# Fitting a Helical Minibinder to a Nucleoid-Associated Protein

Our target was a nucleoid-associated protein from the Parcubacteria group: MSVFSKLKQFKDLRDQGKKLQDSLAGESATVNSGGVTLTMDGNFKLTGVAIDEDLLSPNRKEKLQNAIKDAHDDAIKKMQRIMASKMQEMGGMESLFGKK

We began with this 93-residue, three-helix binder: SEEEELEEEFEEIEEKLESEIFDDEEISEAKKKQFKKAMKNIFKALKKRFKVAMKPGKGSAKELTKGVQKGQKLFKKADKQIAKLEKKIEKSQ

Predicted starting complex, target first:
């Protein structure tokens, strides 16, 4: 196999890896906890926040703060599971790198 | 554990690619080292992304974001290494 063919093989590896990274970064997770709804992308950035009107009173301040913390924890966990599921759906690393 | 399975899977793929490259005697030792560097950086980048996915409920948002950012930087480095290698191969061909 020529050195030029090896270079192409590495470029294909890079391209497949980029495709995987972009696919995972484009995933979205939505969770609700205690009246707070969060949407998170595959880079763990919040892309959406919704708060139930019930929580927008001064006497609900601590409840709102706890709901935000809980929803954020849930969003991270859900996104991590979506990413793991997506990797398995794509056939794991064997399918990605042509081992199979 | 899932991390151990991940490391084994990457090691198997890495060994296969190294065997293909280093069994080809037309490739100079300098170019073999450059292929190794690029491959290691690609695999390090992908490992960072997979490890983030495999630890549900573990790590702060800051640590997870840092892992994603490190992976992106490693991919950029691999891109540069591949581009340099491409130019060297074109000059020698």
């Amino acid at each position: 196999m020529s050195v030029f063919s090896k270079l192409k093989q590495f470029k294909d590896l890079r391209d497949q890896g980029k495709k995987l990274q972009d696919s995972l970064a484009g995933e979205s997770a939505t969770v609700n906890s205690g009246g707070v709804t969060l949407t998170m992308d595959g880079n763990f950035k919040l892309t959406g926040v919704a708060i139930d009107e019930d929580l927008l009173s001064p006497n609900r301040k601590e409840k709102l703060q706890n709901a935000i913390k809980d929803a954020h924890d849930d969003a991270i966990k859900k996104m991590q599971r979506i990413m793991a599921s997506k990797m398995q759906e794509m056939g794991g690393m064997e399918s990605l790198f042509g081992k199979k | 554990s899932e991390e151990e399975e991940l490391e084994e899977e990457f090691e198997e793929i890495e060994e296969k690619l190294e065997s293909e490259i280093f069994d080809d005697e037309e490739i100079s030792e300098a170019k073999k080292k450059q292929f190794k560097k690029a491959m290691k950086n690609i695999f390090k980048a992908l490992k960072k992304r997979f490890k983030v996915a495999m630890k549900p409920g573990k790590g702060s948002a800051k640590e997870l974001t840092k892992g994603v950012q490190k992976g992106q930087k490693l991919f950029k480095k691999a891109d540069k290494q591949i581009a340099k290698l491409e130019k060297k191969i074109e000059k020698s061909q």

The site was largely helical. Target Leu7, Phe10, Leu13, Phe44, Met93 and Phe97 offered hydrophobic surface, bordered by positively charged Lys6, Lys11, Arg14 and Lys18.

All structures were predicted, and each replacement's effect was computed rather than measured. Every mutant was built from and compared with the incumbent, the best design so far, and only improvements were carried forward.

## Mutant 1

Phe35 to Leu and Leu64 to Gln made predicted affinity far lower. Phe35 had rested against target Lys6, Leu7 and Phe10, and Leu64 against target Phe44. No reliable pose emerged, perhaps because two separate hydrophobic anchors were weakened at once.

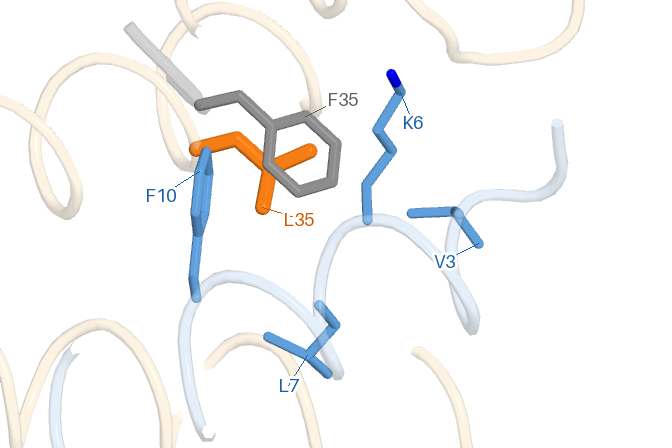
Phe35 to Leu beside target Lys6, Leu7 and Phe10, with the old side chain gray, the new orange and the target blue. Here and below, any dashes link polar atoms that lie close in one sampled model; the discussion ignores those that don't recur across predictions.

## Mutant 2

Leu17 to Met and Asp24 to Thr left predicted binding about the same. Met17 kept target Leu13 and added Phe97, while Thr24 reached target Lys6. Binder Leu46 lost that same phenylalanine, so gains and losses may have cancelled.

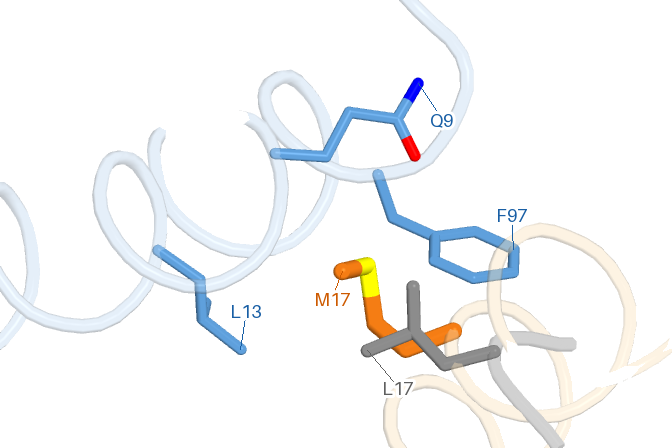
Leu17 to Met near target Gln9, Leu13 and Phe97.

## Mutant 3

With Ile42 to Tyr and Ile82 to Trp, the modelled interaction got weaker. Tyr42 added hydrogen bonds to the target backbone, and Trp82 traded target Arg14 for Leu7 and Phe10. But binder Phe35 lost target Leu7, and binder Glu86 its salt bridge to target Lys11. The large rings may have crowded their neighbours.

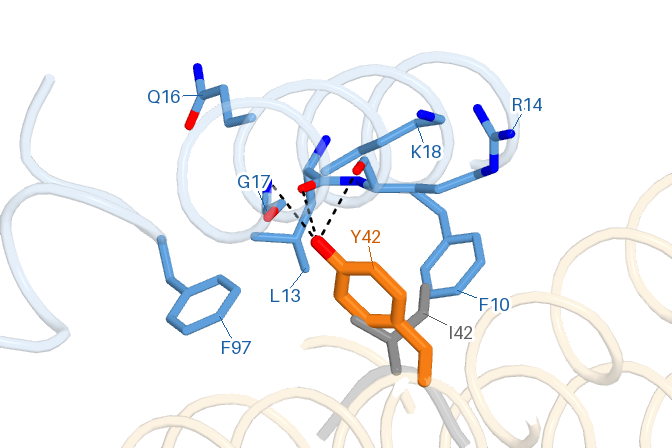
Ile42 to Tyr against target Leu13, Arg14 and Gly17.

## Mutant 4

The calculation was indifferent to Asp24 to Leu with Phe75 to Glu. Phe75 had covered target Arg14, Gly17, Lys18 and Gln21; glutamate kept only Lys18. Its complementary charge, or Leu24's new contact with target Lys6, may have compensated.

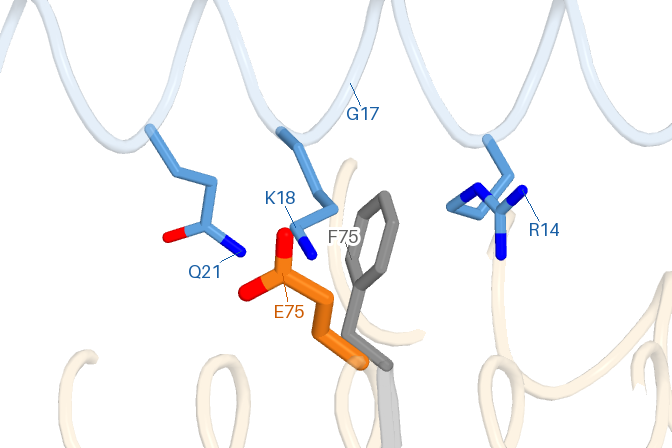
Phe75 to Glu facing target Arg14, Gly17, Lys18 and Gln21.

## Mutant 5

Lys16 to Arg and Phe50 to Arg were expected to hurt. Position 16 still only grazed target Lys99. Phe50 had nestled among target Leu20, Met87 and Met93, whereas arginine retained only Met87, suggesting that charge suited this greasy patch poorly. Binder Arg49 also lost its hydrogen bonds to target Gly42 and Asn43.

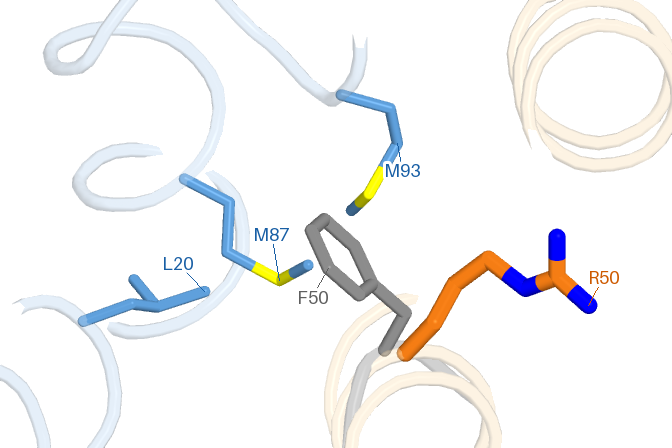
Phe50 to Arg among target Leu20, Met87 and Met93.

## Mutant 6

Glu12 to Gln and Ile21 to Ala were predicted to diminish binding. Glutamine removed a like charge near target Glu94, but alanine could not reach target Lys6 and Phe10 as isoleucine had. The lost packing probably outweighed any electrostatic relief.

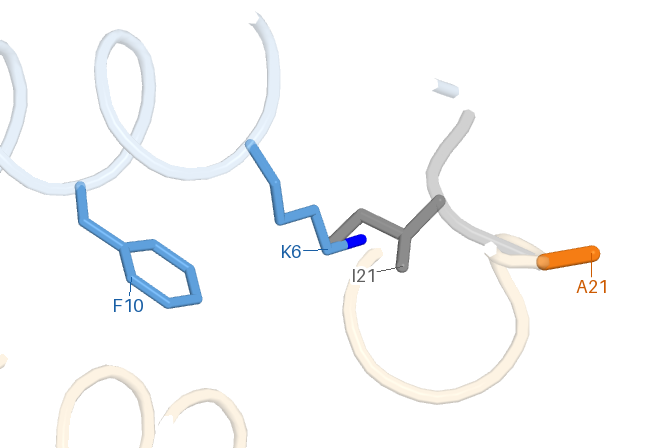
Ile21 to Ala beside target Lys6 and Phe10.

## Mutant 7

Leu17 to Tyr and Ala53 to Pro made predicted affinity higher, giving us a new incumbent. In the first helix, Tyr17 kept target Leu13 and extended to Phe10. Pro53 kept target Met83 and exchanged Ala84 and Met87 for Phe44. Broader aromatic packing or a stiffer loop could explain the gain, but we could not separate them.

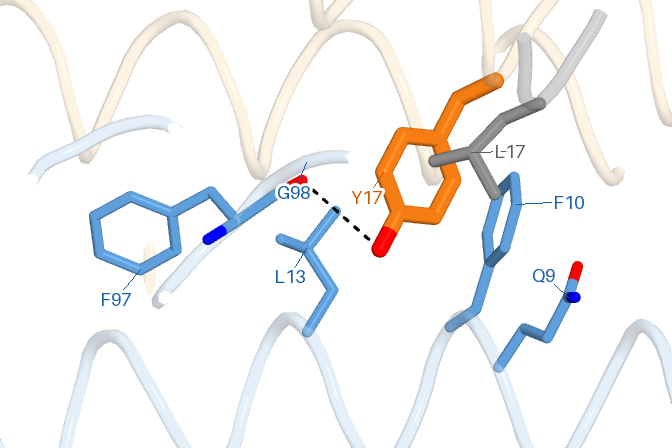
Leu17 to Tyr near target Phe10, Leu13 and Phe97.

## Mutant 8

Glu9 to Asn with Ala61 to Gly was strongly disfavored by the calculation. Glu9 had leaned on target Met93, and Ala61 had brushed target His72 and Ile76; neither new residue held a contact. Asparagine and glycine are poor helix formers, so the cost may have been partly structural.

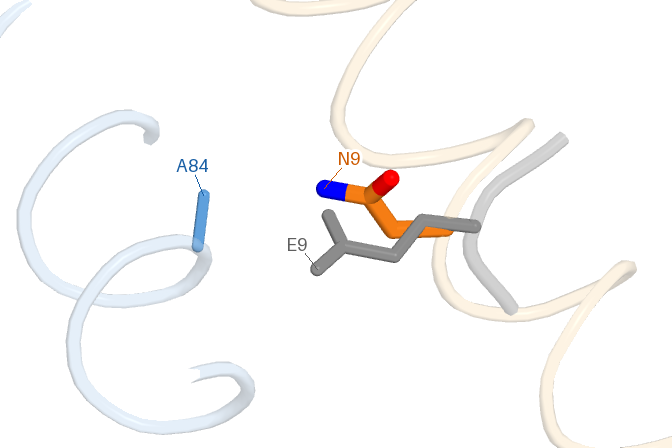
Glu9 to Asn with target Ala84, the old binder laid onto the new pose.

## Mutant 9

After Ile27 to Lys and Phe50 to Leu, the modelled interaction was weaker. Lys27 gave up target Val3 and Lys6, possibly through charge repulsion. Leu50 kept target Leu20 but swapped Gln21 and Leu24 for Met87 and Met93, and binder Pro53 lost target Phe44.

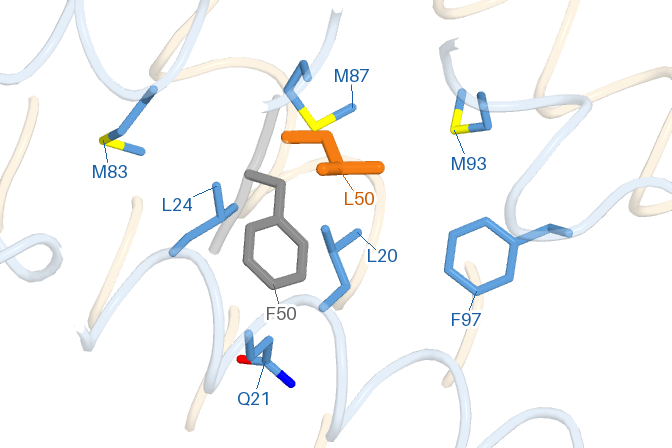
Phe50 to Leu among target Leu20, Gln21, Leu24, Met87 and Met93.

## Mutant 10

Lys16 to Ser and Ile27 to Met were predicted to boost binding, and both joined the incumbent. Ser16 stayed against target Lys99, plausibly easing repulsion between lysines. In the loop, Met27 kept target Lys6 but released Val3. Elsewhere, binder Tyr17 gained target Gly98.

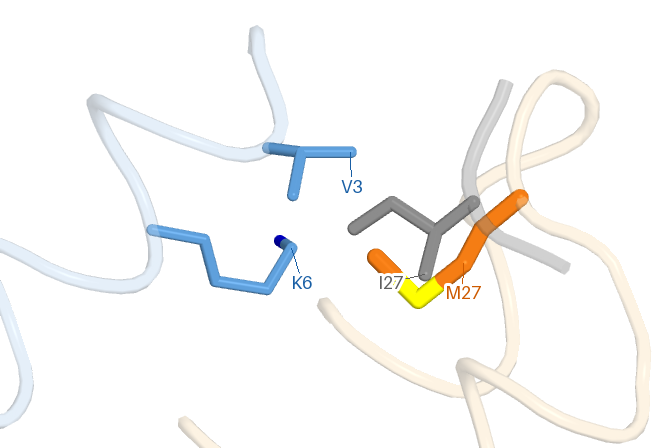
Ile27 to Met beside target Val3 and Lys6.

## Mutant 11

Tyr17 to Trp and Met27 to Glu lowered predicted affinity. Tyrosine had hydrogen-bonded to the backbone of target Phe97 and touched Gly98 and Lys99. Tryptophan lost these contacts, suggesting that the hydroxyl mattered more than ring size. However, Glu27 also shifted from target Lys6 to Val3.

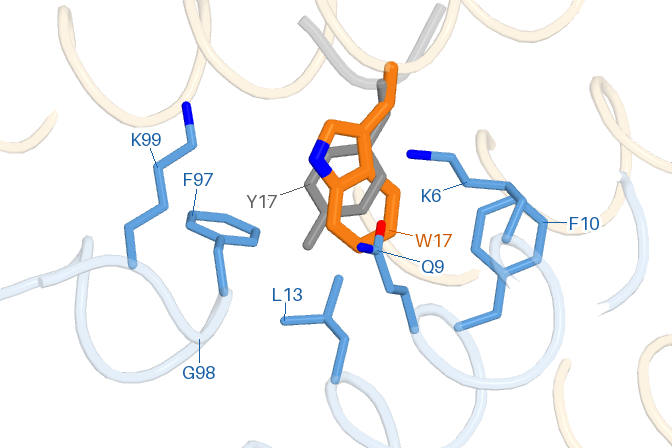
Tyr17 to Trp amid target Lys6, Phe10, Leu13, Phe97 and Lys99.

## Mutant 12

Met39 to Leu and Val68 to Met were together expected to hurt. Position 39 still met target Phe10, and position 68 target Asn43 and Phe44, so their own contacts explained little. Elsewhere, binder Tyr17 lost target Phe10, and binder Arg49 its hydrogen bond to target Gly42.

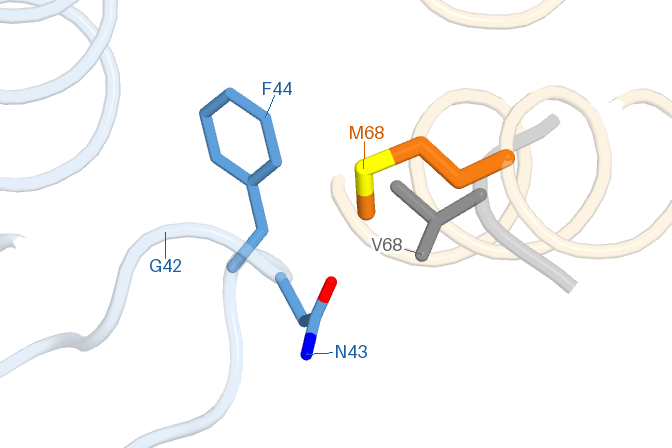
Val68 to Met near target Gly42, Asn43 and Phe44.

## Mutant 13

Pairing Phe35 to Leu with Leu46 to Phe weakened the modelled interaction. Both sat in the second helix: the smaller Leu35 lost target Val3, while Phe46 added target Gly17 and Leu96. Binder Asp24 lost a salt bridge to target Lys6, hinting at a looser grip near the target's N-terminus.

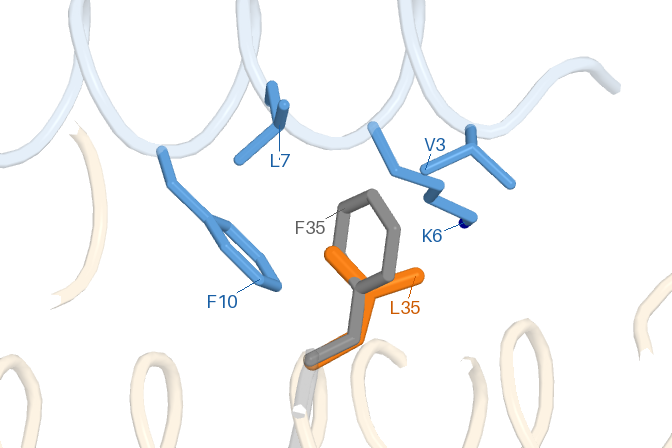
Phe35 to Leu against target Val3, Lys6, Leu7 and Phe10.

## Mutant 14

Glu20 to Asp and Ala38 to Val were favored by the calculation, and this mutant became the incumbent. Asp20 left target Met1 and settled against Lys99, keeping that salt bridge, while binder Ser16 gained a hydrogen bond to the same lysine. Val38 stayed on target Phe10, perhaps filling the space better.

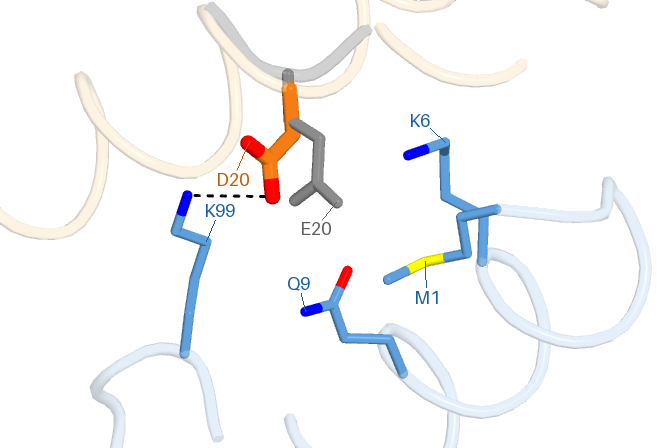
Glu20 to Asp near target Met1, Lys6 and Lys99.

## Mutant 15

With Asp20 to Glu and Val68 to Met, predicted affinity was lower. Glu20 kept its salt bridge to target Lys99 but leaned back onto Met1. Met68 kept valine's partners, yet binder Arg49 again lost its bond to target Gly42, so methionine may have disturbed that corner.

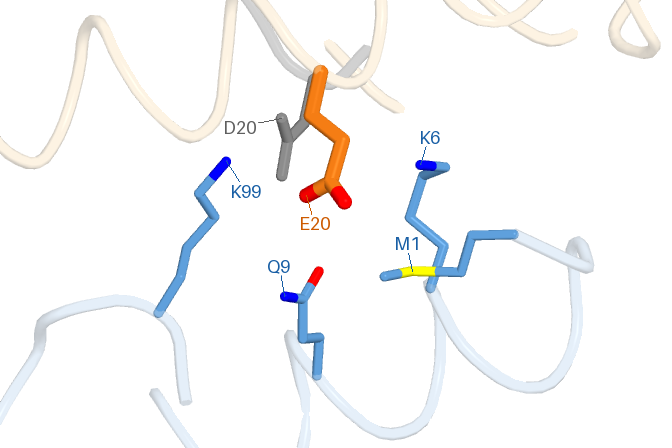
Asp20 to Glu beside target Met1, Lys6 and Lys99.

## Mutant 16

Asp20 to Glu, now with Phe43 to Leu, was predicted to diminish binding. Glu20 added a salt bridge to target Lys6, but binder Ser16 lost its hydrogen bond to target Lys99. Leu43 only skimmed target Leu13, where phenylalanine had packed. Either loss could have mattered.

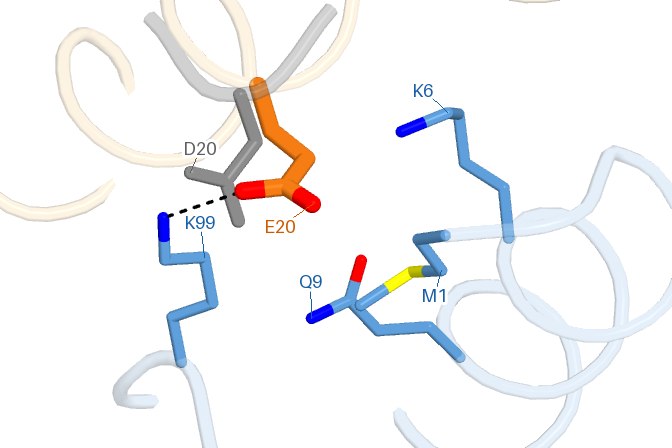
Asp20 to Glu with target Met1, Lys6, Gln9 and Lys99.

## Mutant 17

Pro56 to Glu and Lys88 to Leu left the modelled interaction essentially unchanged. Glu56 traded target Gln80 for Lys77 and formed a salt bridge with Arg81, while Leu88, like the lysine, made no lasting contact. Packing lost at binder Leu46, Phe50 and Met54 may have offset the bridge.

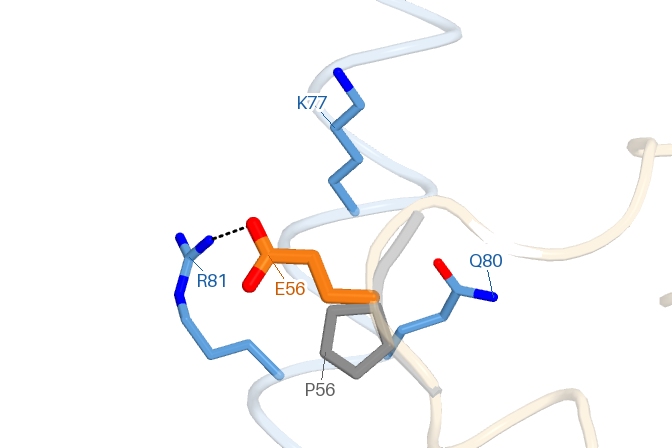
Pro56 to Glu near target Lys77, Gln80 and Arg81.

## What the target wanted

Our best design was mutant 14, carrying Ser16, Tyr17, Asp20, Met27, Val38 and Pro53, with predicted binding far stronger than at the start: SEEEELEEEFEEIEESYESDIFDDEEMSEAKKKQFKKVMKNIFKALKKRFKVPMKPGKGSAKELTKGVQKGQKLFKKADKQIAKLEKKIEKSQ

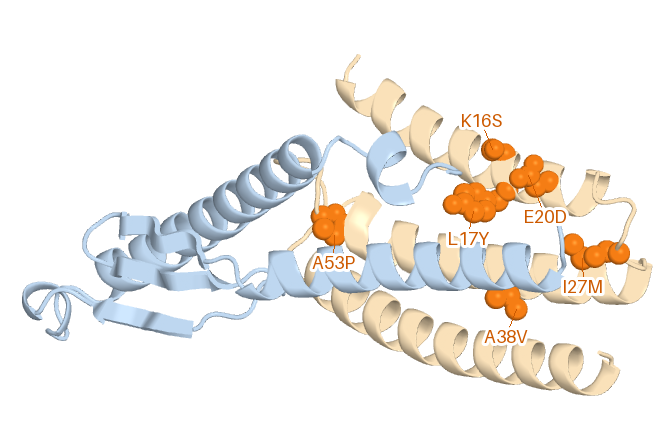
The final complex, with the target pale blue, the binder pale orange and side chains differing from the start as orange spheres.

So what should we take away? Because replacements came in pairs, individual preferences remained inferences. The predictions favored a hydrophobic face over target Phe10 and Leu13, built from binder Tyr17, Ile21, Phe35, Val38, Met39, Ile42, Phe43 and Leu46. They also favored binder Phe50 against target Leu20, and binder Pro53, Leu64 and Val68 around target Phe44.

At the edges, they favored short polar side chains, binder Ser16 and Asp20, beside target Lys99. Binder Asp24, Asp79 and Glu86 answered the target's other positive charges, and binder Arg49 hydrogen-bonded to target Gly42 and Asn43.

The calculation argued against shrinking binder positions 21, 35, 43 and 50, adding bulk at 42, 68 and 82, placing tryptophan at 17 or charge at 27 and 50, and putting poor helix formers at 9 and 61.